Engineer: What surface does this binder cover?

Analyst: A patch of strand, loop and helix on a TonB family protein from Morganellaceae, mixing exposed backbone with hydrophobic and charged side chains. All structures and binding effects here come from computation, not measurement.

Engineer: The binder is a nanobody, and both chains are numbered sequentially, without an antibody scheme.

Target: MKAEEQESEKSRSSAAPTTSSAKANNVTARTAASYESNSDAIADAKAVWQAEVTGHLNRYKKYPDDAQRRKRTGRPMVKFTVNQLGAVLDSELTRRSGTNSLDREARMVLERSQPLPKPPDVILTHGRITVELPIDFYLSQ

Starting binder: QVQLVESGGALVQPGGSLRLSCAASGFILRLENVRWYRQAPGKEREWVAGMFSANGFISYEDSVKGRFTISRDDARNTVYLQMNSLKPEDTAVYYCNVFLFDDYWGQGTQVTVSS

The two are predicted to dock like this:
């Protein structure tokens, strides 16, 4: 049961133990469940935001002409920090694709597509979040 | 040729002020995102402030908010970092950076805050 912080008659149906013990237990359970529920909610919010960022970057990425002509594909990885306004404060290529132009575009798309989707406040630490995401370059032929 | 040249670093006492400059050549600075970084001895380079031209946003690292101000002079193709209320913790080499197909860094300017 989610931290109810209260109470409910959970068992209610069944009666809870004495009201004061049940309330104390319920407050503790709600506090613990609220803490764990906050953890799950933050993880969910982060995943939703990362999916939004991935979709955003996919709309703005451009396949470099030289890589497309040579039929080069790859999944460079970038690590970057975003503030509450969607600005990319810092970025770093953390995995090379084997093709320099794909690697350059993986960082260029971050610069070009700002602002990124705004991260929700709950996933920020000191107004920022650092993530590492792949930028996929594939050819559908 | 893309170049960035930092200047203005000096030795100052705690509570003092400095203005750093980053003069750019080979590109139009106001069209690009420009960032200030610093590196203290034995530490990794850390981001300090950025000016993000597409949206007109300016952002600061938490420990410098309210003390540092980034600004730009378009006629001089130069970005500034005004640093007030300096603390010993601000001692570092300060760098400006742009990313134009690759990273471009200046050579850095030393700021030392010591009594």
């Amino acid at each position: 049961m989610k931290a109810e912080e209260q109470e409910s008659e959970k068992s209610r149906s069944s009666a809870a133990p004495t009201t004061s013990s049940a309330k104390a237990n319920n407050v503790t359970a709600r506090t613990a469940a609220s803490y764990e529920s906050n953890s799950d909610a933050i993880a969910d919010a982060k995943a939703v935001w990362q999916a939004e960022v991935t979709g955003h970057l996919n709309r703005y990425k451009k396949y470099p002409d030289d890589a497309q002509r040579r039929k080069r594909t790859g999944r460079p990885m970038v690590k970057f920090t975003v503030n509450q306004l969607g600005a990319v404060l810092d970025s770093e290529l953390t995995r090379r694709s084997g093709t320099n132009s794909l690697d350059r575009e993986a960082r260029m798309v971050l610069e070009r597509s700002q602002p990124l989707p705004k991260p929700p406040d709950v996933i920020l630490t000191h107004g920022r979040i650092t993530v590492e995401l792949p930028i996929d370059f594939y050819l559908s032929q | 040729q893309v170049q960035l040249v930092e200047s203005g670093g000096a030795l100052v006492q705690p509570g003092g002020s400095l203005r750093l400059s980053c003069a750019a050549s080979g590109f139009i600075l106001r069209l690009e995102n420009v960032r200030w970084y610093r590196q203290a001895p034995g530490k990794e380079r850390e981001w300090v402030a950025g000016m993000f031209s597409a949206n007109g946003f300016i952002s600061y690292e938490d420990s410098v908010k309210g003390r540092f101000t980034i600004s730009r002079d378009d006629a001089r193709n130069t970005v500034y970092l005004q640093m007030n209320s300096l603390k010993p913790e601000d001692t570092a080499v300060y760098y400006c950076n742009v990313f134009l197909f690759d990273d471009y860094w200046g050579q850095g300017t030393q700021v030392t805050v010591s009594s």

What does V34M+F52Y do to the binder?

Analyst: Val34 has no lasting contact, while Phe52 in CDR2 rests on target Ala87, Val88 and Leu89. The pair is predicted to be neutral and is not kept. The pose shifts, with Tyr52 against target Ala87 and Gln114, perhaps an even trade. Met34 makes no lasting contact either.

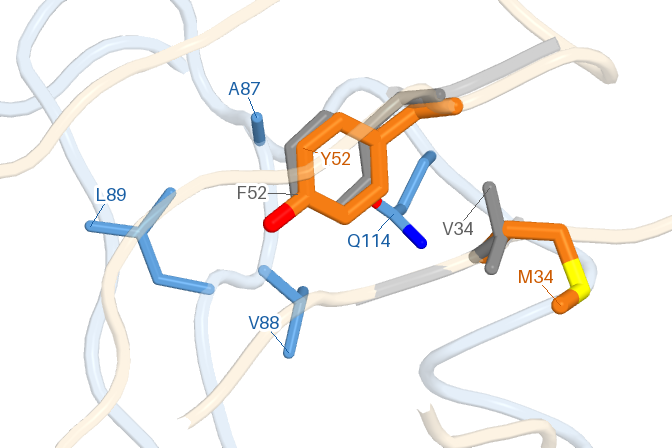
V34M+F52Y near target Ala87, Val88, Leu89 and Gln114, with old side chains gray, new ones orange and target residues blue. These views use one predicted model apiece and draw its polar contacts as dashes; some don't hold up in repeat predictions, and the text doesn't count them.

Engineer: And N33Y+F99E?

Analyst: Asn33 in CDR1 hydrogen-bonds to target Glu111, and Phe99 in CDR3 lies against the target's helical Arg107, Met108 and Glu111. This variant is predicted to bind far worse, with no reliable placement. Glutamate would put negative charge near Glu111, and tyrosine may be too bulky.

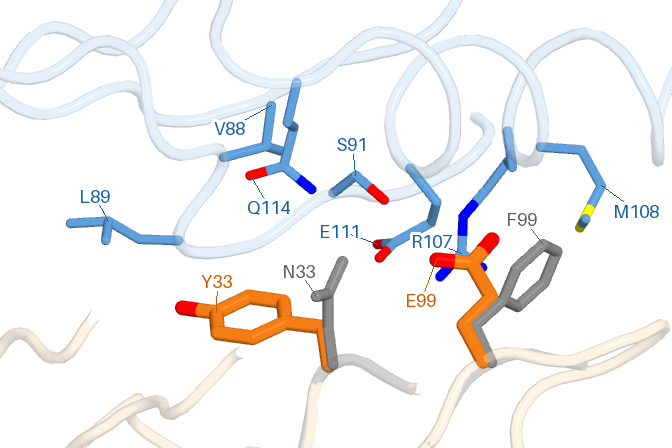
N33Y+F99E overlaid on the earlier pose, near target Arg107, Met108 and Glu111.

Engineer: What about R35Y+N55V?

Analyst: Arg35 in CDR1 hydrogen-bonds to the backbone of target Val88 and Leu89 and forms a salt bridge with Glu111. Asn55 in CDR2 touches target Pro115. The modelled interface deteriorates sharply, leaving the pose uncertain. Tyrosine probably cannot replace arginine's charge and multiple hydrogen-bond donors.

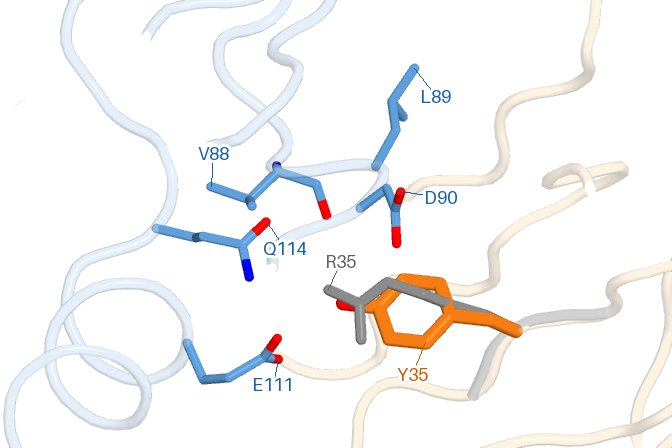
R35Y overlaid on the earlier pose, near target Val88, Leu89 and Glu111.

Engineer: How does R35W+F99Y fare?

Analyst: It replaces both the arginine linking target strand to helix and the phenylalanine on that helix. The pair is predicted to be very harmful, with no dependable pose. Tryptophan also lacks the charge, though the added hydroxyl at 99 may contribute.

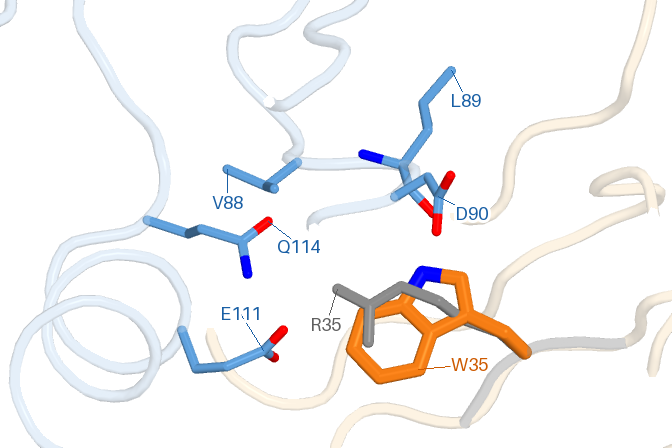
R35W overlaid on the earlier pose, near target Val88, Leu89 and Glu111.

Engineer: And F52Y+F101E?

Analyst: Phe52 sits over target Ala87 to Leu89, and Phe101 in CDR3 grazes target Arg104 and Met108. This is predicted to bind better and becomes the best design so far. In a shifted pose, Tyr52 touches target Leu89 and hydrogen-bonds to its backbone, while Glu101 still only grazes. F52Y gave no gain alongside V34M, so glutamate near a positive arginine may matter too.

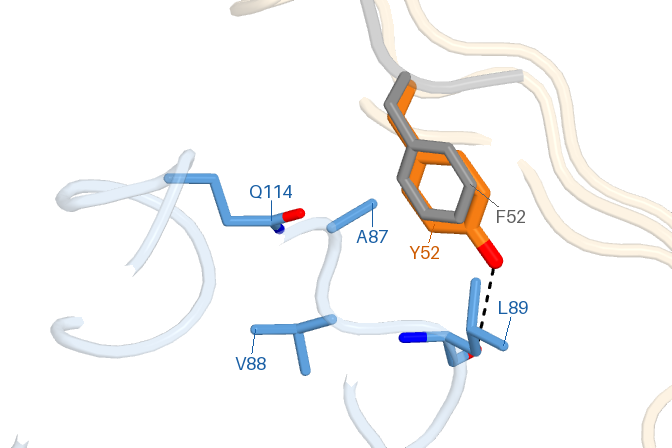
F52Y near target Ala87, Val88, Leu89 and Gln114.

Engineer: From there, Y52R+L100I+D103T?

Analyst: Tyr52 holds target Leu89. In CDR3, Leu100 brushes target Met108, and Asp103 forms a salt bridge with target Arg107. Predicted binding is far worse, and no trustworthy pose emerges. Losing both the ring and the charge pair could explain it.

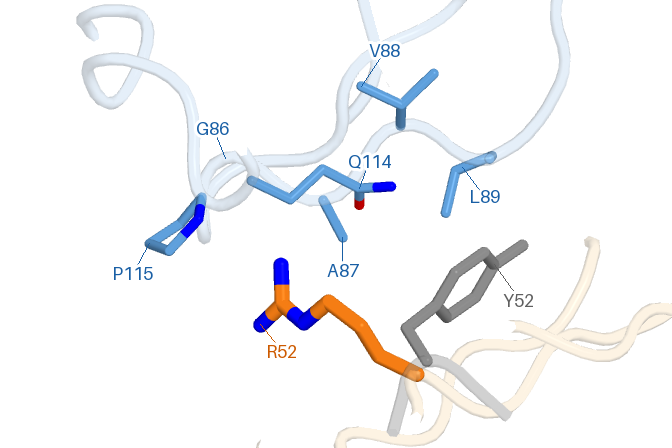
Y52R overlaid on the earlier pose, near target Ala87, Val88 and Leu89.

Engineer: What about Y52H+L100F?

Analyst: These replace the same contacts with target Leu89 and Met108. The modelled interface deteriorates. His52 touches target Gln114 instead, Phe100 finds no steady partner, and binder Asn55 leaves target Pro115. Histidine may be too short to reach the backbone as tyrosine does.

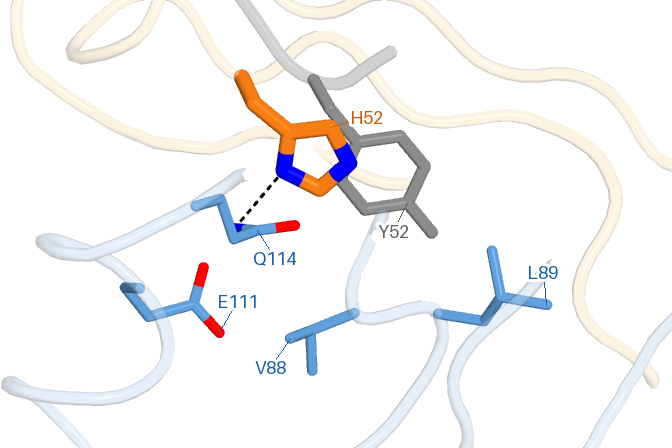
Y52H near target Val88, Leu89 and Gln114.

Engineer: And F57W+F99H?

Analyst: Phe57 in CDR2 lies against target Leu85 and Ala87, and Phe99 against the helix. The variant is predicted to bind much worse and cannot be placed reliably. Tryptophan may crowd the loop, or the more polar histidine may cover target Met108 poorly.

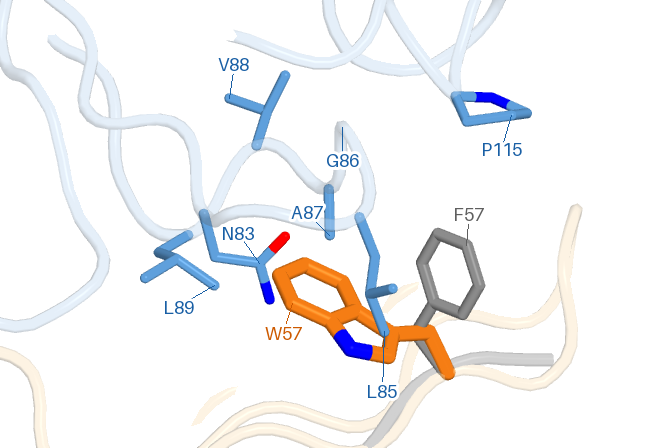
F57W overlaid on the earlier pose, near target Leu85 and Ala87.

Engineer: What does E32Y+N55Q do?

Analyst: Glu32 in CDR1 has no steady partner, and Asn55 touches target Pro115. The pair is predicted to be helpful, giving a new best design so far. Gln55 hydrogen-bonds to target Glu111's backbone and touches Gln114, plausibly thanks to its extra length, while Tyr32 makes no lasting contact. Binder Glu101 gains a salt bridge with target Arg104 and Tyr52 bonds to target Val88's backbone, although Phe57 leaves target Leu85.

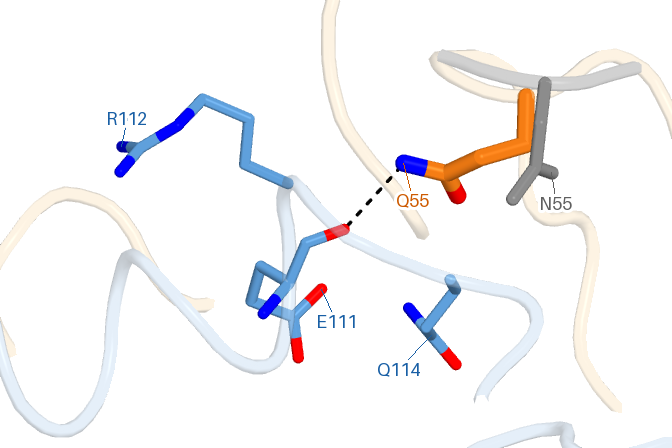
N55Q near target Glu111 and Gln114, with the old binder overlaid on the new pose.

Engineer: On that design, N33F+I58V+D103N?

Analyst: Asn33 bonds to target Glu111, Asp103 pairs with target Arg107, and Ile58 in CDR2 has no steady contact. Together they are predicted to be very harmful, leaving the pose unresolved. Phenylalanine's ring cannot supply that hydrogen bond, and asparagine has no charge for the salt bridge.

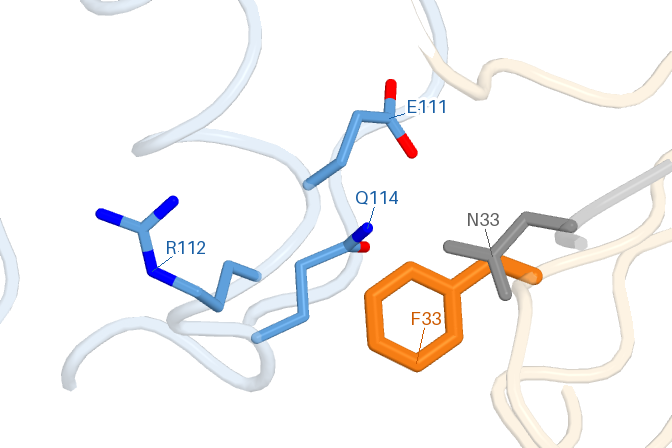
N33F near target Glu111, Arg112 and Gln114.

Engineer: And N33K+I58Y?

Analyst: Again, only Asn33 has a steady partner, target Glu111. Predicted binding falls steeply, with no credible pose. Lysine complements glutamate's charge, but may be too long here or repel binder Arg35. Tyr58 could also be responsible.

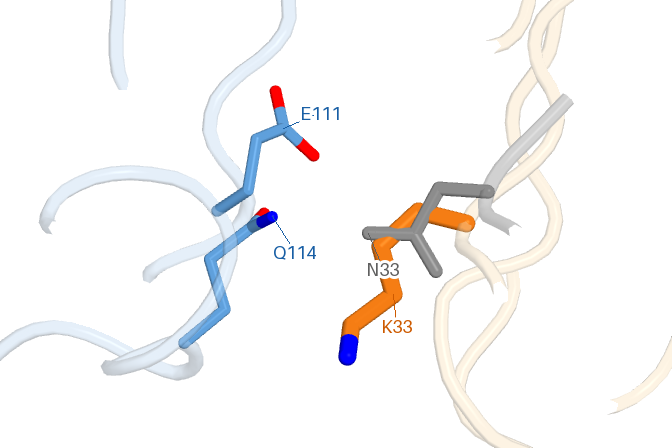
N33K near target Glu111 and Gln114.

Engineer: How about E101W+D103E?

Analyst: Glu101 and Asp103 form salt bridges with target Arg104 and Arg107, respectively. The modelled interface deteriorates severely, and the placement is uncertain. Tryptophan removes one charge and adds bulk, while the longer glutamate may misalign the other.

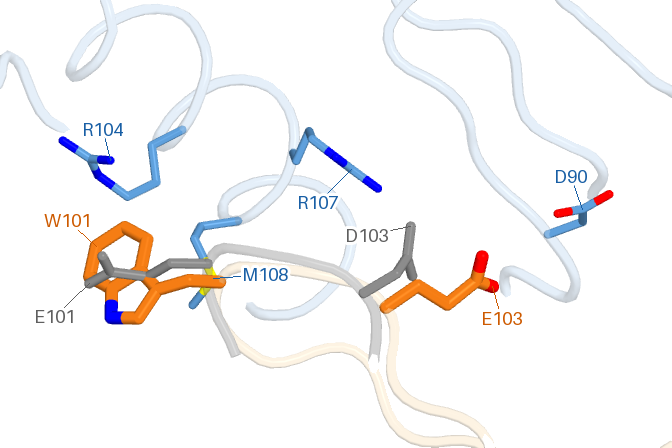
E101W+D103E near target Arg104, Arg107 and Met108.

Engineer: And Q55K+I58T?

Analyst: Gln55 contacts target Glu111's backbone and Gln114, while Ile58 has no steady partner. This is predicted to bind far worse. The pose shifts, neither new residue holds the target, and binder Glu101 loses target Arg104. Lysine apparently cannot stand in for the neutral amide, though Thr58 may share the blame.

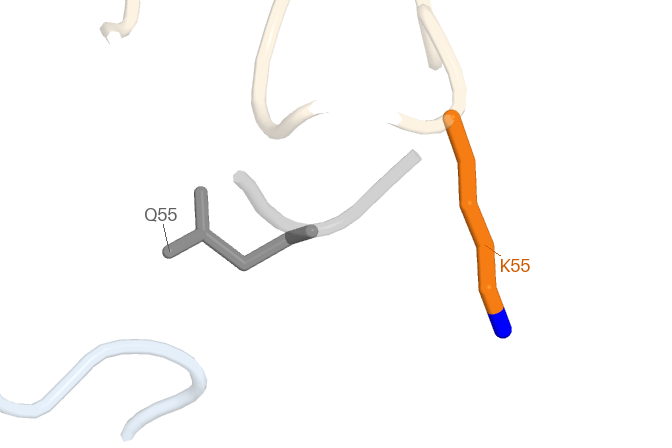
Q55K, with the old binder overlaid on the new pose.

Engineer: What about Q55L+F99E?

Analyst: These replace Gln55's backbone bond and Phe99's cover over target Arg107, Met108 and Glu111. The predicted harm is large, with no settled pose. Leucine's side chain cannot hydrogen-bond, and glutamate probably suits that helix patch poorly.

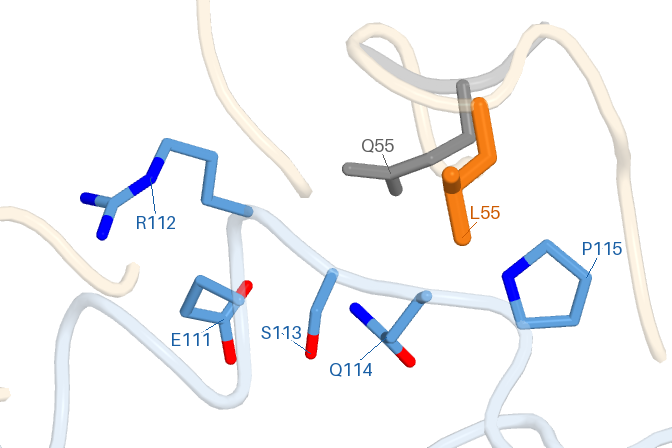
Q55L overlaid on the earlier pose, near target Glu111, Gln114 and Pro115.

Engineer: And G56K+F57T+S59D?

Analyst: All are in CDR2. Gly56 has no steady contact, Phe57 touches target Ala87, and Ser59 hydrogen-bonds to target Asn83. The modelled interface improves, making this the best design so far. Asp59 keeps the Asn83 bond, touches target Leu89 and adds a salt bridge with target Arg128, a plausible source of the gain. Thr57 meets target Leu85, and Lys56 has no steady partner. As the pose shifts, binder Arg35 and Trp47 bond to target Leu89's backbone, Tyr37 switches from that backbone to target Asp90, and Tyr52 releases target Val88 and Gln114.

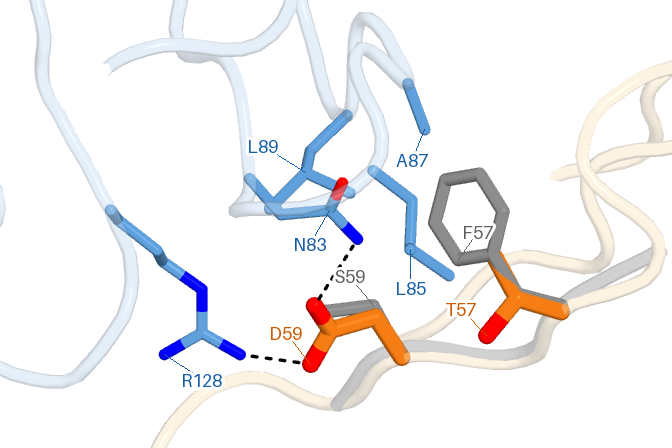
F57T+S59D near target Asn83, Leu85, Leu89 and Arg128, with the old binder overlaid on the new pose.

Engineer: What does Y52N+D59Y+D102T do?

Analyst: Tyr52 contacts target Ala87 and Leu89, Asp59 holds target Asn83, Leu89 and Arg128, and Asp102 in CDR3 touches target Arg104. The variant is predicted to bind much worse. In a shifted pose, Asn52 bonds to target Gln114, Tyr59 lies against target Leu85 and Ala87, and Thr102 has no steady contact. Binder Glu61 picks up target Arg128, but apparently cannot offset the lost contacts.

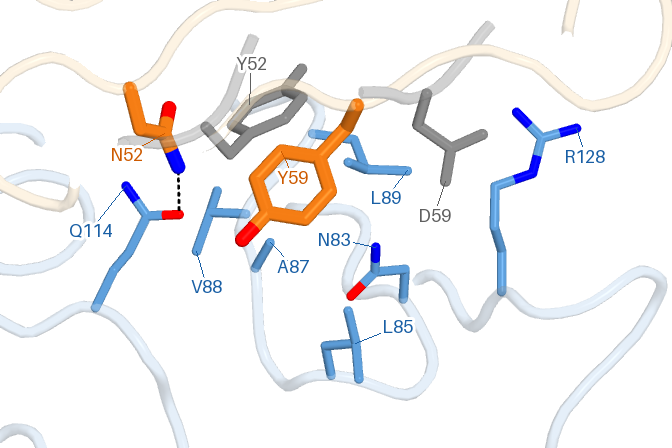
Y52N+D59Y near target Leu85, Ala87, Leu89, Gln114 and Arg128.

Engineer: Which design is best overall?

Analyst: The one carrying E32Y+F52Y+N55Q+G56K+F57T+S59D+F101E. It is predicted to bind far better than the start, with a confidently modelled interface.

Final binder: QVQLVESGGALVQPGGSLRLSCAASGFILRLYNVRWYRQAPGKEREWVAGMYSAQKTIDYEDSVKGRFTISRDDARNTVYLQMNSLKPEDTAVYYCNVFLEDDYWGQGTQVTVSS

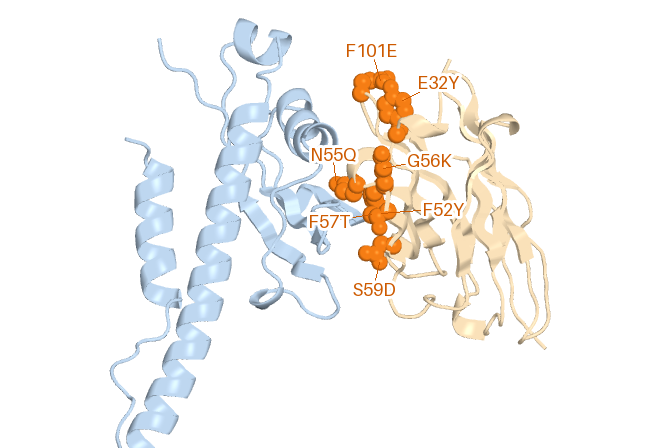
The final complex, target pale blue and binder pale orange, with side chains that differ from the start as orange spheres.

Engineer: So what does this target want?

Analyst: The predictions favor hydrogen bonds to its exposed backbone around Val88 and Leu89, supplied by binder Arg35, Trp47 and Tyr52, with Tyr37 holding target Asp90. Target Glu111 suits the binder's small polar Asn33 and positive Arg35, with hydrophobic Phe99 covering the adjoining helix. At binder position 55 they favor glutamine, which ends up bonding to target Gln114 and the Gly86 backbone.

They also favor acidic groups facing the target's arginines: binder Asp59 and Asp62 at Arg128, Asp103 at Arg107, and Asp102 beside Arg104. Glu101's salt bridge does not persist in the final model.

They argue against aromatics at binder positions 33 and 35, lysine at 33 or 55, replacing Tyr52 or Phe99, and removing those acidic groups. Every variant combines mutations, so each single-position preference remains an inference.